The starting design is an antibody Fv that sits against the N-terminal helical region of its target, a TfoX N-terminal domain-containing protein from Alphaproteobacteria. All structures and outcomes here are computed, and none has been checked by experiment.

Target: MSDLMETVLIERTRELIPDDNVEQKKMFGSTCFMVNGNMLICASKRGLMARVGKDQEAEALSKPHATPCRPAGRPMPGFIRVEPEGIESDKDLKSWVDLARNYVCALPPKQAKPRKSKSGKARP

Starting design: VH: EVQLVESGGGLVQPGGSLRLSCAASGFTLRRADMNWVRQAPGKGLEWVANIRAKDGKTYYVDSVRGRFTISRDNAKNSLYLQMNSLRAEDTAVYYCARIIELQDPWRIAIMLYWGQGTLVTVSS VL: DIQMTQSPSTLSASVGDRVTITCRASQSINNHLAWYQQKPRKAPKLLIYKASSLYSGVPSRFSGSGSGTEFTLTISSLQPDDFATYYCQQSYSNPYTFGGGTKVEIK

The two are predicted to dock like this:
Amino acid sequence: MSDLMETVLIERTRELIPDDNVEQKKMFGSTCFMVNGNMLICASKRGLMARVGKDQEAEALSKPHATPCRPAGRPMPGFIRVEPEGIESDKDLKSWVDLARNYVCALPPKQAKPRKSKSGKARP
Amino acid sequence: EVQLVESGGGLVQPGGSLRLSCAASGFTLRRADMNWVRQAPGKGLEWVANIRAKDGKTYYVDSVRGRFTISRDNAKNSLYLQMNSLRAEDTAVYYCARIIELQDPWRIAIMLYWGQGTLVTVSS
Amino acid sequence: DIQMTQSPSTLSASVGDRVTITCRASQSINNHLAWYQQKPRKAPKLLIYKASSLYSGVPSRFSGSGSGTEFTLTISSLQPDDFATYYCQQSYSNPYTFGGGTKVEIK
């Protein structure tokens, strides 16, 4: 999808996440939505990546346009890629947000504070 | 689905006042830069006013500065244009529009979503 | 304010014609230019953003080019549905000014 449609997807996704503690981070060329420090969903030009957990993976893969997430060909259990066709409507996008929230919102909170400046990098 | 619906237009005498409303649905208005754009009958489009999502800062075209006030009510998810000291040249269809911002690498504002417009006629 | 000068103001063409509309900015706006189509009694619709990027669902016969101060919108083969008024708009700085419009009329 275009950069404009990617931006629209990011904004649509934010609107459908009801949680107050939502942070957006850039990760792997994607905009990732974090709930209490846990990754929920990432949006990019290639569509969506949803963290649904292992127990929901079979249900998630039965949905249209869903495939296992395989970065660099390696399996990533509990993560599902959704093609843009599978999230064209807000109804479909919301169903993915809800599925991911069923797993992620049950996780313990993470990242209570920002990491130190220059994590993994020298200071000037 | 993003929708914008303007209302409050009508016939008003020179020197009079009118308040336009724009009801937003499908997104949270406080997160978006919002604009009023007008079009006099048989004429081109003219940008009128902007309210910035980030800090609520407002901007106006010179011809309306001091007479028009853009505002929002986040609880009602609505945008307003208070128009005072109306003049014949303010006669126009008034549109509200939502900006989508791209990062590339500068911010690029795109008026992607528009309402249907509401007609204001200033005449004796 | 940045002035946007659009030409021609009115253009008559036949179905199948190549149509070119120009827009000139009073100062450099880099690629911060959008093109809109407007039909009577309707709100404008986005066609092109970033001077040359085609909005989703817009027919490929539409294209945009230019940067800095001079920009063009081209319709490669005019269709009946393209009978409309076209506006350029800069988004480089507030106020986000529009061109004066080009009305495309079919002969």

Residues are numbered sequentially along each chain, not by an antibody numbering scheme. Target L4 is surrounded by heavy I100, L102 and I110 of CDR-H3 and by light Y49 and Y55, while light S56 rests against target M5. Salt bridges join light K50 to target D3, heavy R98 to target E11, and heavy R31 to target E15. In CDR-H1, heavy F27 and T28 also meet target E15.

Step 1. What do heavy P105E and light P95V do, replacing prolines in CDR-H3 and CDR-L3?

Result: Predicted affinity is essentially unchanged, and the starting design remains the current lead. Neither position holds a steady target contact before or after. The pose shifts, bringing heavy E101 and light Y96 to target R123 and heavy L112 to target L4, with no net benefit.

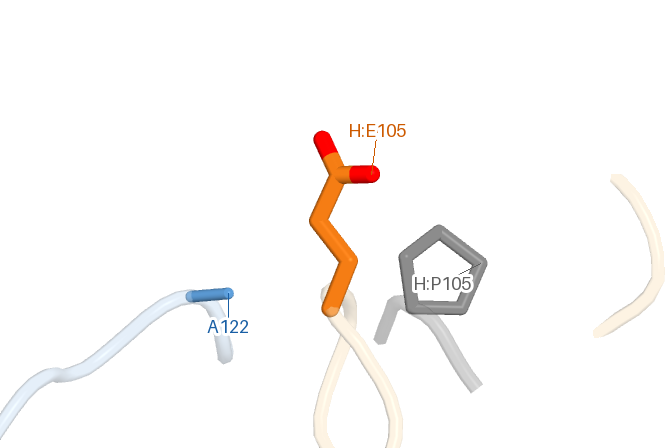
Heavy P105E near target A122, with the old side chain in gray, the new one in orange and target residues in blue. In every panel, a dashed line is a polar contact in that particular model; the text counts only contacts that most of the models share.

Step 2. How does the design respond to heavy T28N/R31S/L112I?

Result: It is predicted to bind far more weakly, and no reliable pose emerges. T28 hydrogen-bonds to target E15 and R31 pairs with its charge, whereas L112 only grazes target V8. Weakening the hold on E15 is a plausible cause, though the substitutions cannot be separated.

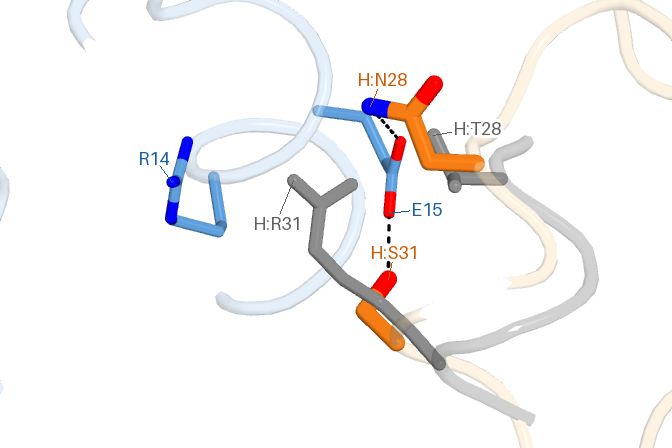
Heavy T28N/R31S beside target R14 and E15.

Step 3. What follows from heavy G26R/R98D?

Result: These substitutions are expected to reduce affinity sharply, leaving the binding mode uncertain. Aspartate at 98 would face target E11 with a like charge where arginine makes a salt bridge. Replacing the flexible G26, which brushes target E15, may also contribute.

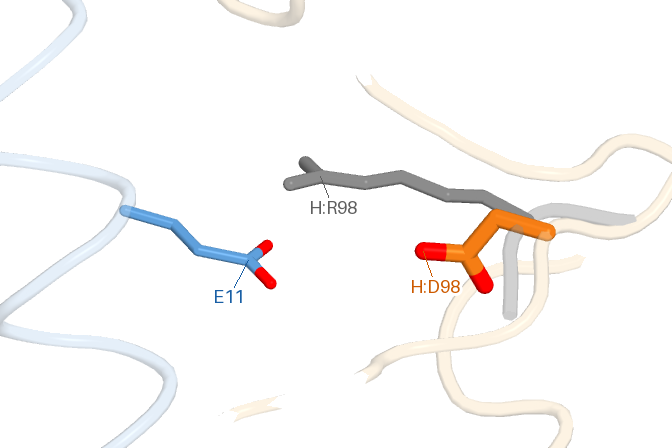
Heavy R98D and target E11, with the variant laid onto the earlier pose.

Step 4. What is the effect of heavy W106P in CDR-H3?

Result: The variant is predicted to bind more tightly and becomes the current lead. Neither tryptophan nor proline makes steady contact with the target, but heavy Q103 now lies against target T7 and I10. Proline restricts the backbone, so the benefit may come indirectly through loop shape.

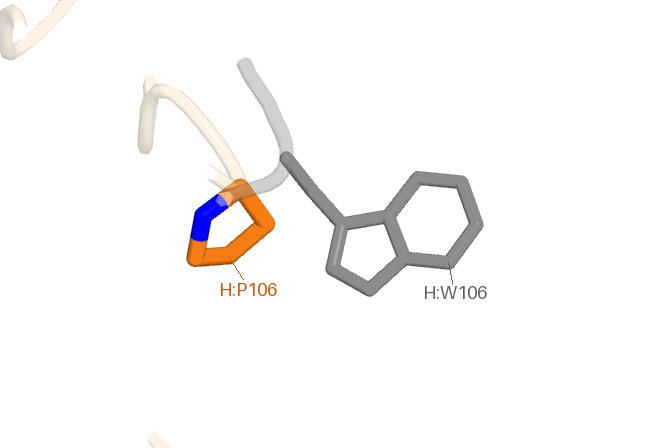
Heavy W106P, with no target residue close enough to be drawn.

Step 5. How does the current lead fare with heavy Y113M and light Y49N?

Result: Much weaker binding is predicted, in a different pose. Light Y49, a framework residue, hydrogen-bonds to target D3 and covers D3 and L4, but the asparagine merely skims target A58. Heavy 113 moves from the edge of target V8 to target S62, so both positions have left the original site.

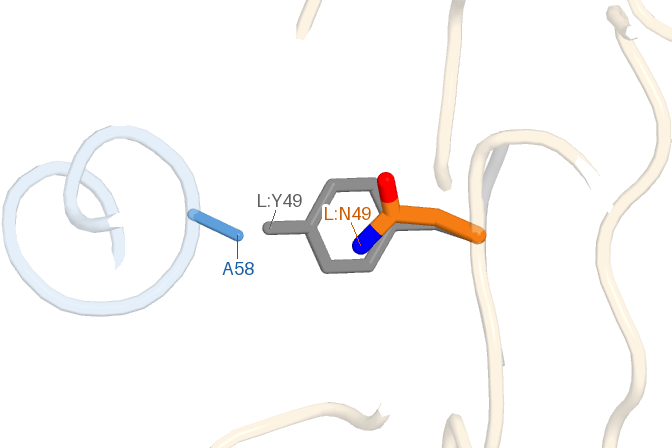
Light Y49N near target A58, with the old binder laid onto the new pose.

Step 6. What about light Y49H on its own?

Result: This is expected to reduce affinity greatly. Histidine keeps contact with target L4 but loses both the hydrogen bond and the packing with target D3. The pose shifts, and a new contact between light Y55 and target M5 does not compensate. Tyrosine's longer reach and hydroxyl probably let it serve D3 and L4 together.

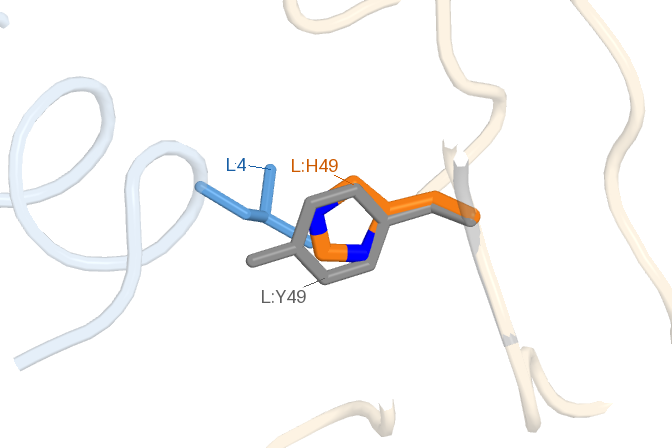
Light Y49H beside target L4, with the old binder laid onto the new pose.

Step 7. Where does heavy T28I/L102K/Q103Y lead?

Result: The design is predicted to bind much more weakly and cannot be placed with confidence. Isoleucine lacks the hydroxyl that T28 offers target E15, lysine brings charge to the nonpolar contact with target L4, and tyrosine adds bulk by target T7 and I10. Any of these could be responsible.

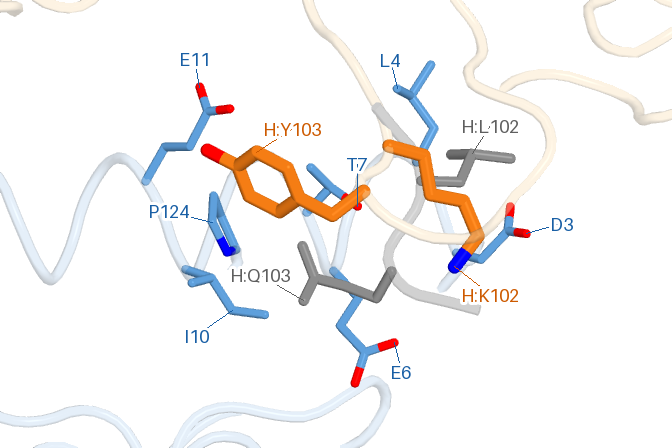
Heavy L102K/Q103Y with target residues including D3, L4, T7 and I10.

Step 8. What happens with heavy R31H/R98L/I110L?

Result: Predicted affinity falls steeply, with no dependable pose. Leucine cannot replace the salt bridge from R98 to target E11, and mostly neutral histidine is a poor stand-in for R31 at target E15. Those losses seem likelier causes than the reshaped side chain at 110, beside target L4, but none is tested alone.

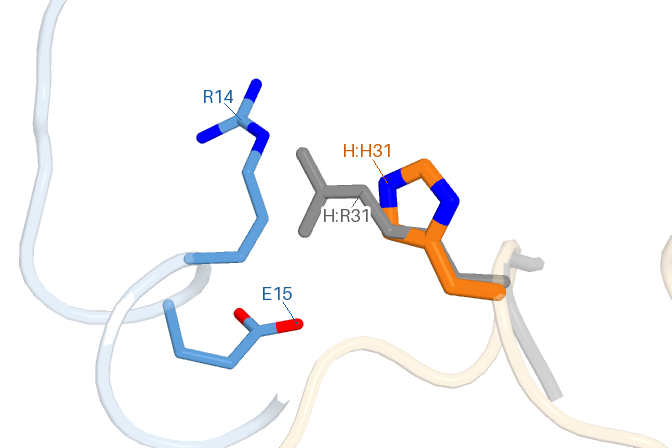
Heavy R31H with target R14 and E15, the variant laid onto the earlier pose.

Step 9. What does heavy I100R/Q103L do?

Result: Binding is predicted to be far weaker, and the pose is unresolved. I100 fits against target L4 and T7, where a long, charged arginine is probably hard to accommodate. Leucine at 103 also changes the contact with target T7 and I10, so the blame may be shared.

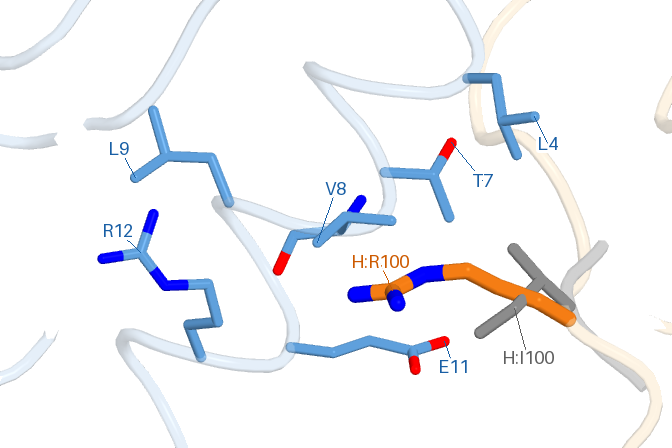
Heavy I100R among target L4, T7, V8 and E11, the variant laid onto the earlier pose.

Step 10. How do heavy E101S and light K50N affect binding?

Result: Together they are expected to reduce affinity severely, and no trustworthy complex is obtained. Heavy E101 has only a glancing contact with target T7, while light K50 forms the salt bridge to target D3. Neutralizing that lysine is the more likely cause.

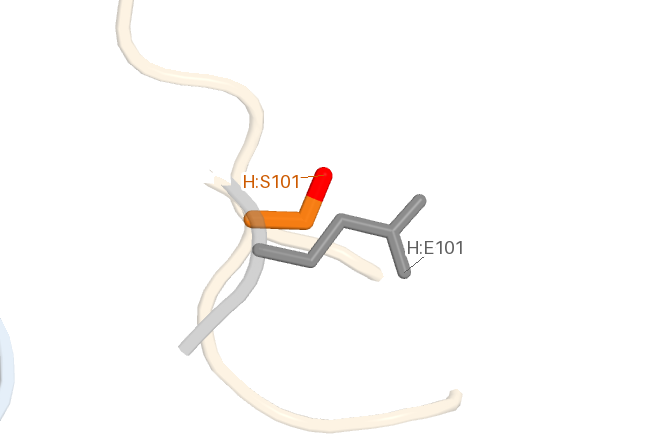
Heavy E101S, with no target residue near enough to be shown.

Step 11. What comes of heavy R98K/I100V/E101T?

Result: This set is expected to enhance affinity, and it joins W106P in the current lead. Lysine preserves the salt bridge to target E11. The smaller valine keeps target L4 and T7 and also meets E11, while threonine still just grazes T7. Removing a negative charge near an acidic helix may help, though no substitution can be credited alone. Heavy Q103 loses its contacts with target T7 and I10, which suggests they are dispensable.

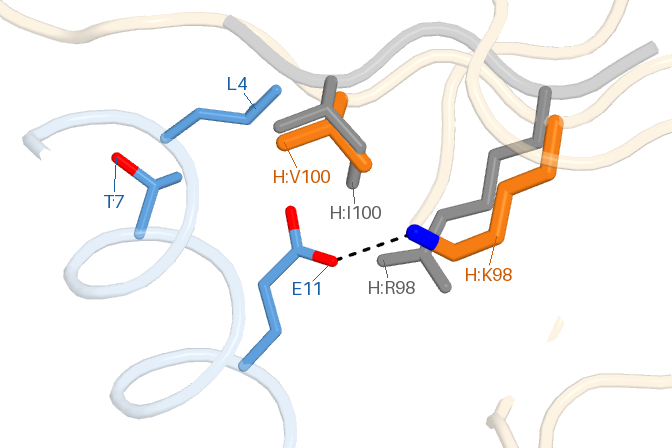
Heavy R98K/I100V against target L4, T7 and E11.

Step 12. What changes with heavy L102H?

Result: The variant is predicted to bind far more weakly. Histidine gains a hydrogen bond to target D3 but gives up leucine's contact with target L4, and heavy L112 loses L4 too. Nonpolar cover for L4 appears to be worth more than the added polar bond.

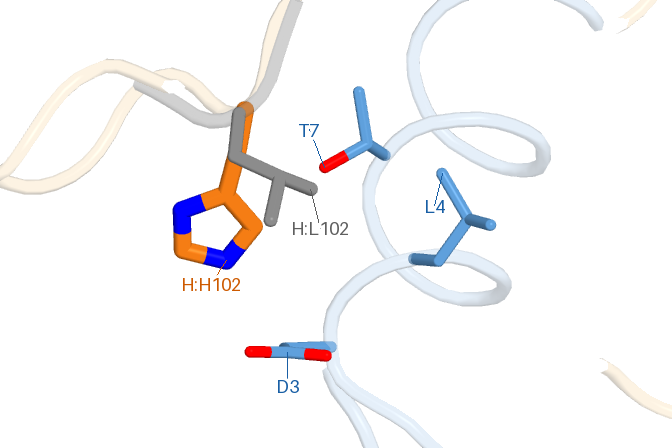
Heavy L102H beside target D3, L4 and T7.

Step 13. And light K50H alone?

Result: A large loss of affinity is predicted, with no credible pose. Histidine is shorter than lysine and usually uncharged, so it is unlikely to sustain the salt bridge to target D3. This single substitution supports the reading of step 10.

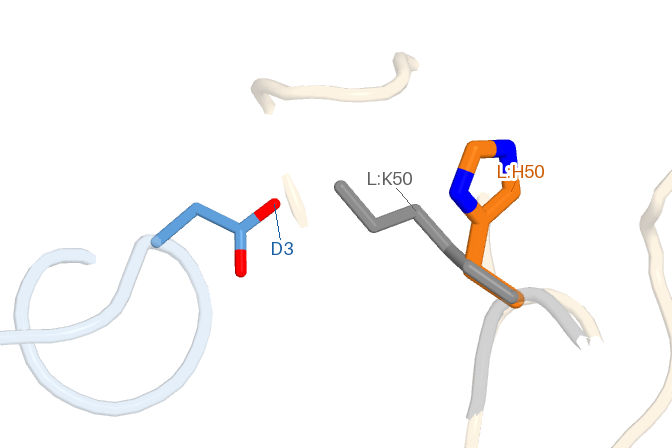
Light K50H and target D3, with the variant laid onto the earlier pose.

Step 14. What is the outcome of heavy I99D/R107P?

Result: The design is predicted to bind more tightly and takes over as the current lead. Neither original residue has a steady target contact. D99 only brushes target E11, and P107 makes no lasting contact. Heavy V100 gains target V8, although heavy D104 comes near the like charge of target D3. These contacts do not clearly explain the gain, which may reflect a change in loop shape.

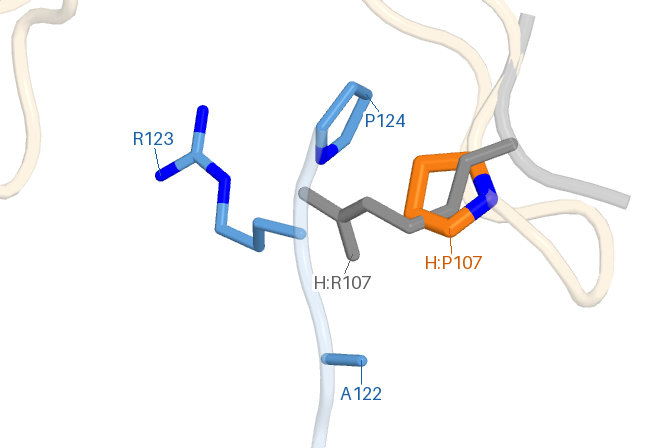
Heavy R107P near target A122, R123 and P124.

The best design overall carries heavy R98K/I99D/I100V/E101T/W106P/R107P, all in CDR-H3. Its interface is modelled with confidence, and it is predicted to bind far more tightly than the starting design.

Final design: VH: EVQLVESGGGLVQPGGSLRLSCAASGFTLRRADMNWVRQAPGKGLEWVANIRAKDGKTYYVDSVRGRFTISRDNAKNSLYLQMNSLRAEDTAVYYCAKDVTLQDPPPIAIMLYWGQGTLVTVSS VL: DIQMTQSPSTLSASVGDRVTITCRASQSINNHLAWYQQKPRKAPKLLIYKASSLYSGVPSRFSGSGSGTEFTLTISSLQPDDFATYYCQQSYSNPYTFGGGTKVEIK

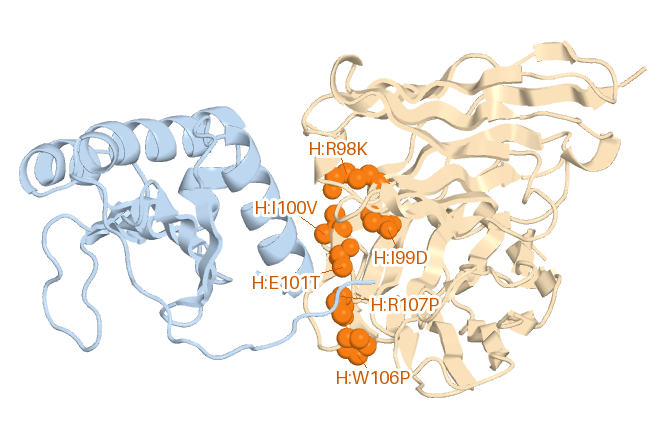
The final complex, with the target in pale blue, the binder in pale orange and side chains that differ from the start as orange spheres.

The predictions favor a binder that encloses target L4 in nonpolar side chains and answers the helix's acidic residues with positive charge. Around L4, that means a compact valine or isoleucine at heavy 100, leucine at heavy 102 and tyrosine at light 49, supported by heavy I110, heavy L112 and light Y55. For the acids, it means lysine at light 50 for target D3 and lysine or arginine at heavy 98 for target E11. Heavy T28 and R31 are best kept for target E15, though they are only ever changed alongside other positions.

The models argue against neutralizing those positive charges, putting charged side chains beside L4, or using histidine at light 49, light 50 or heavy 102. The room for predicted improvement lies in conservative CDR-H3 substitutions and in loop positions with little target contact, where proline is favored at heavy 106 and, together with D99, at heavy 107.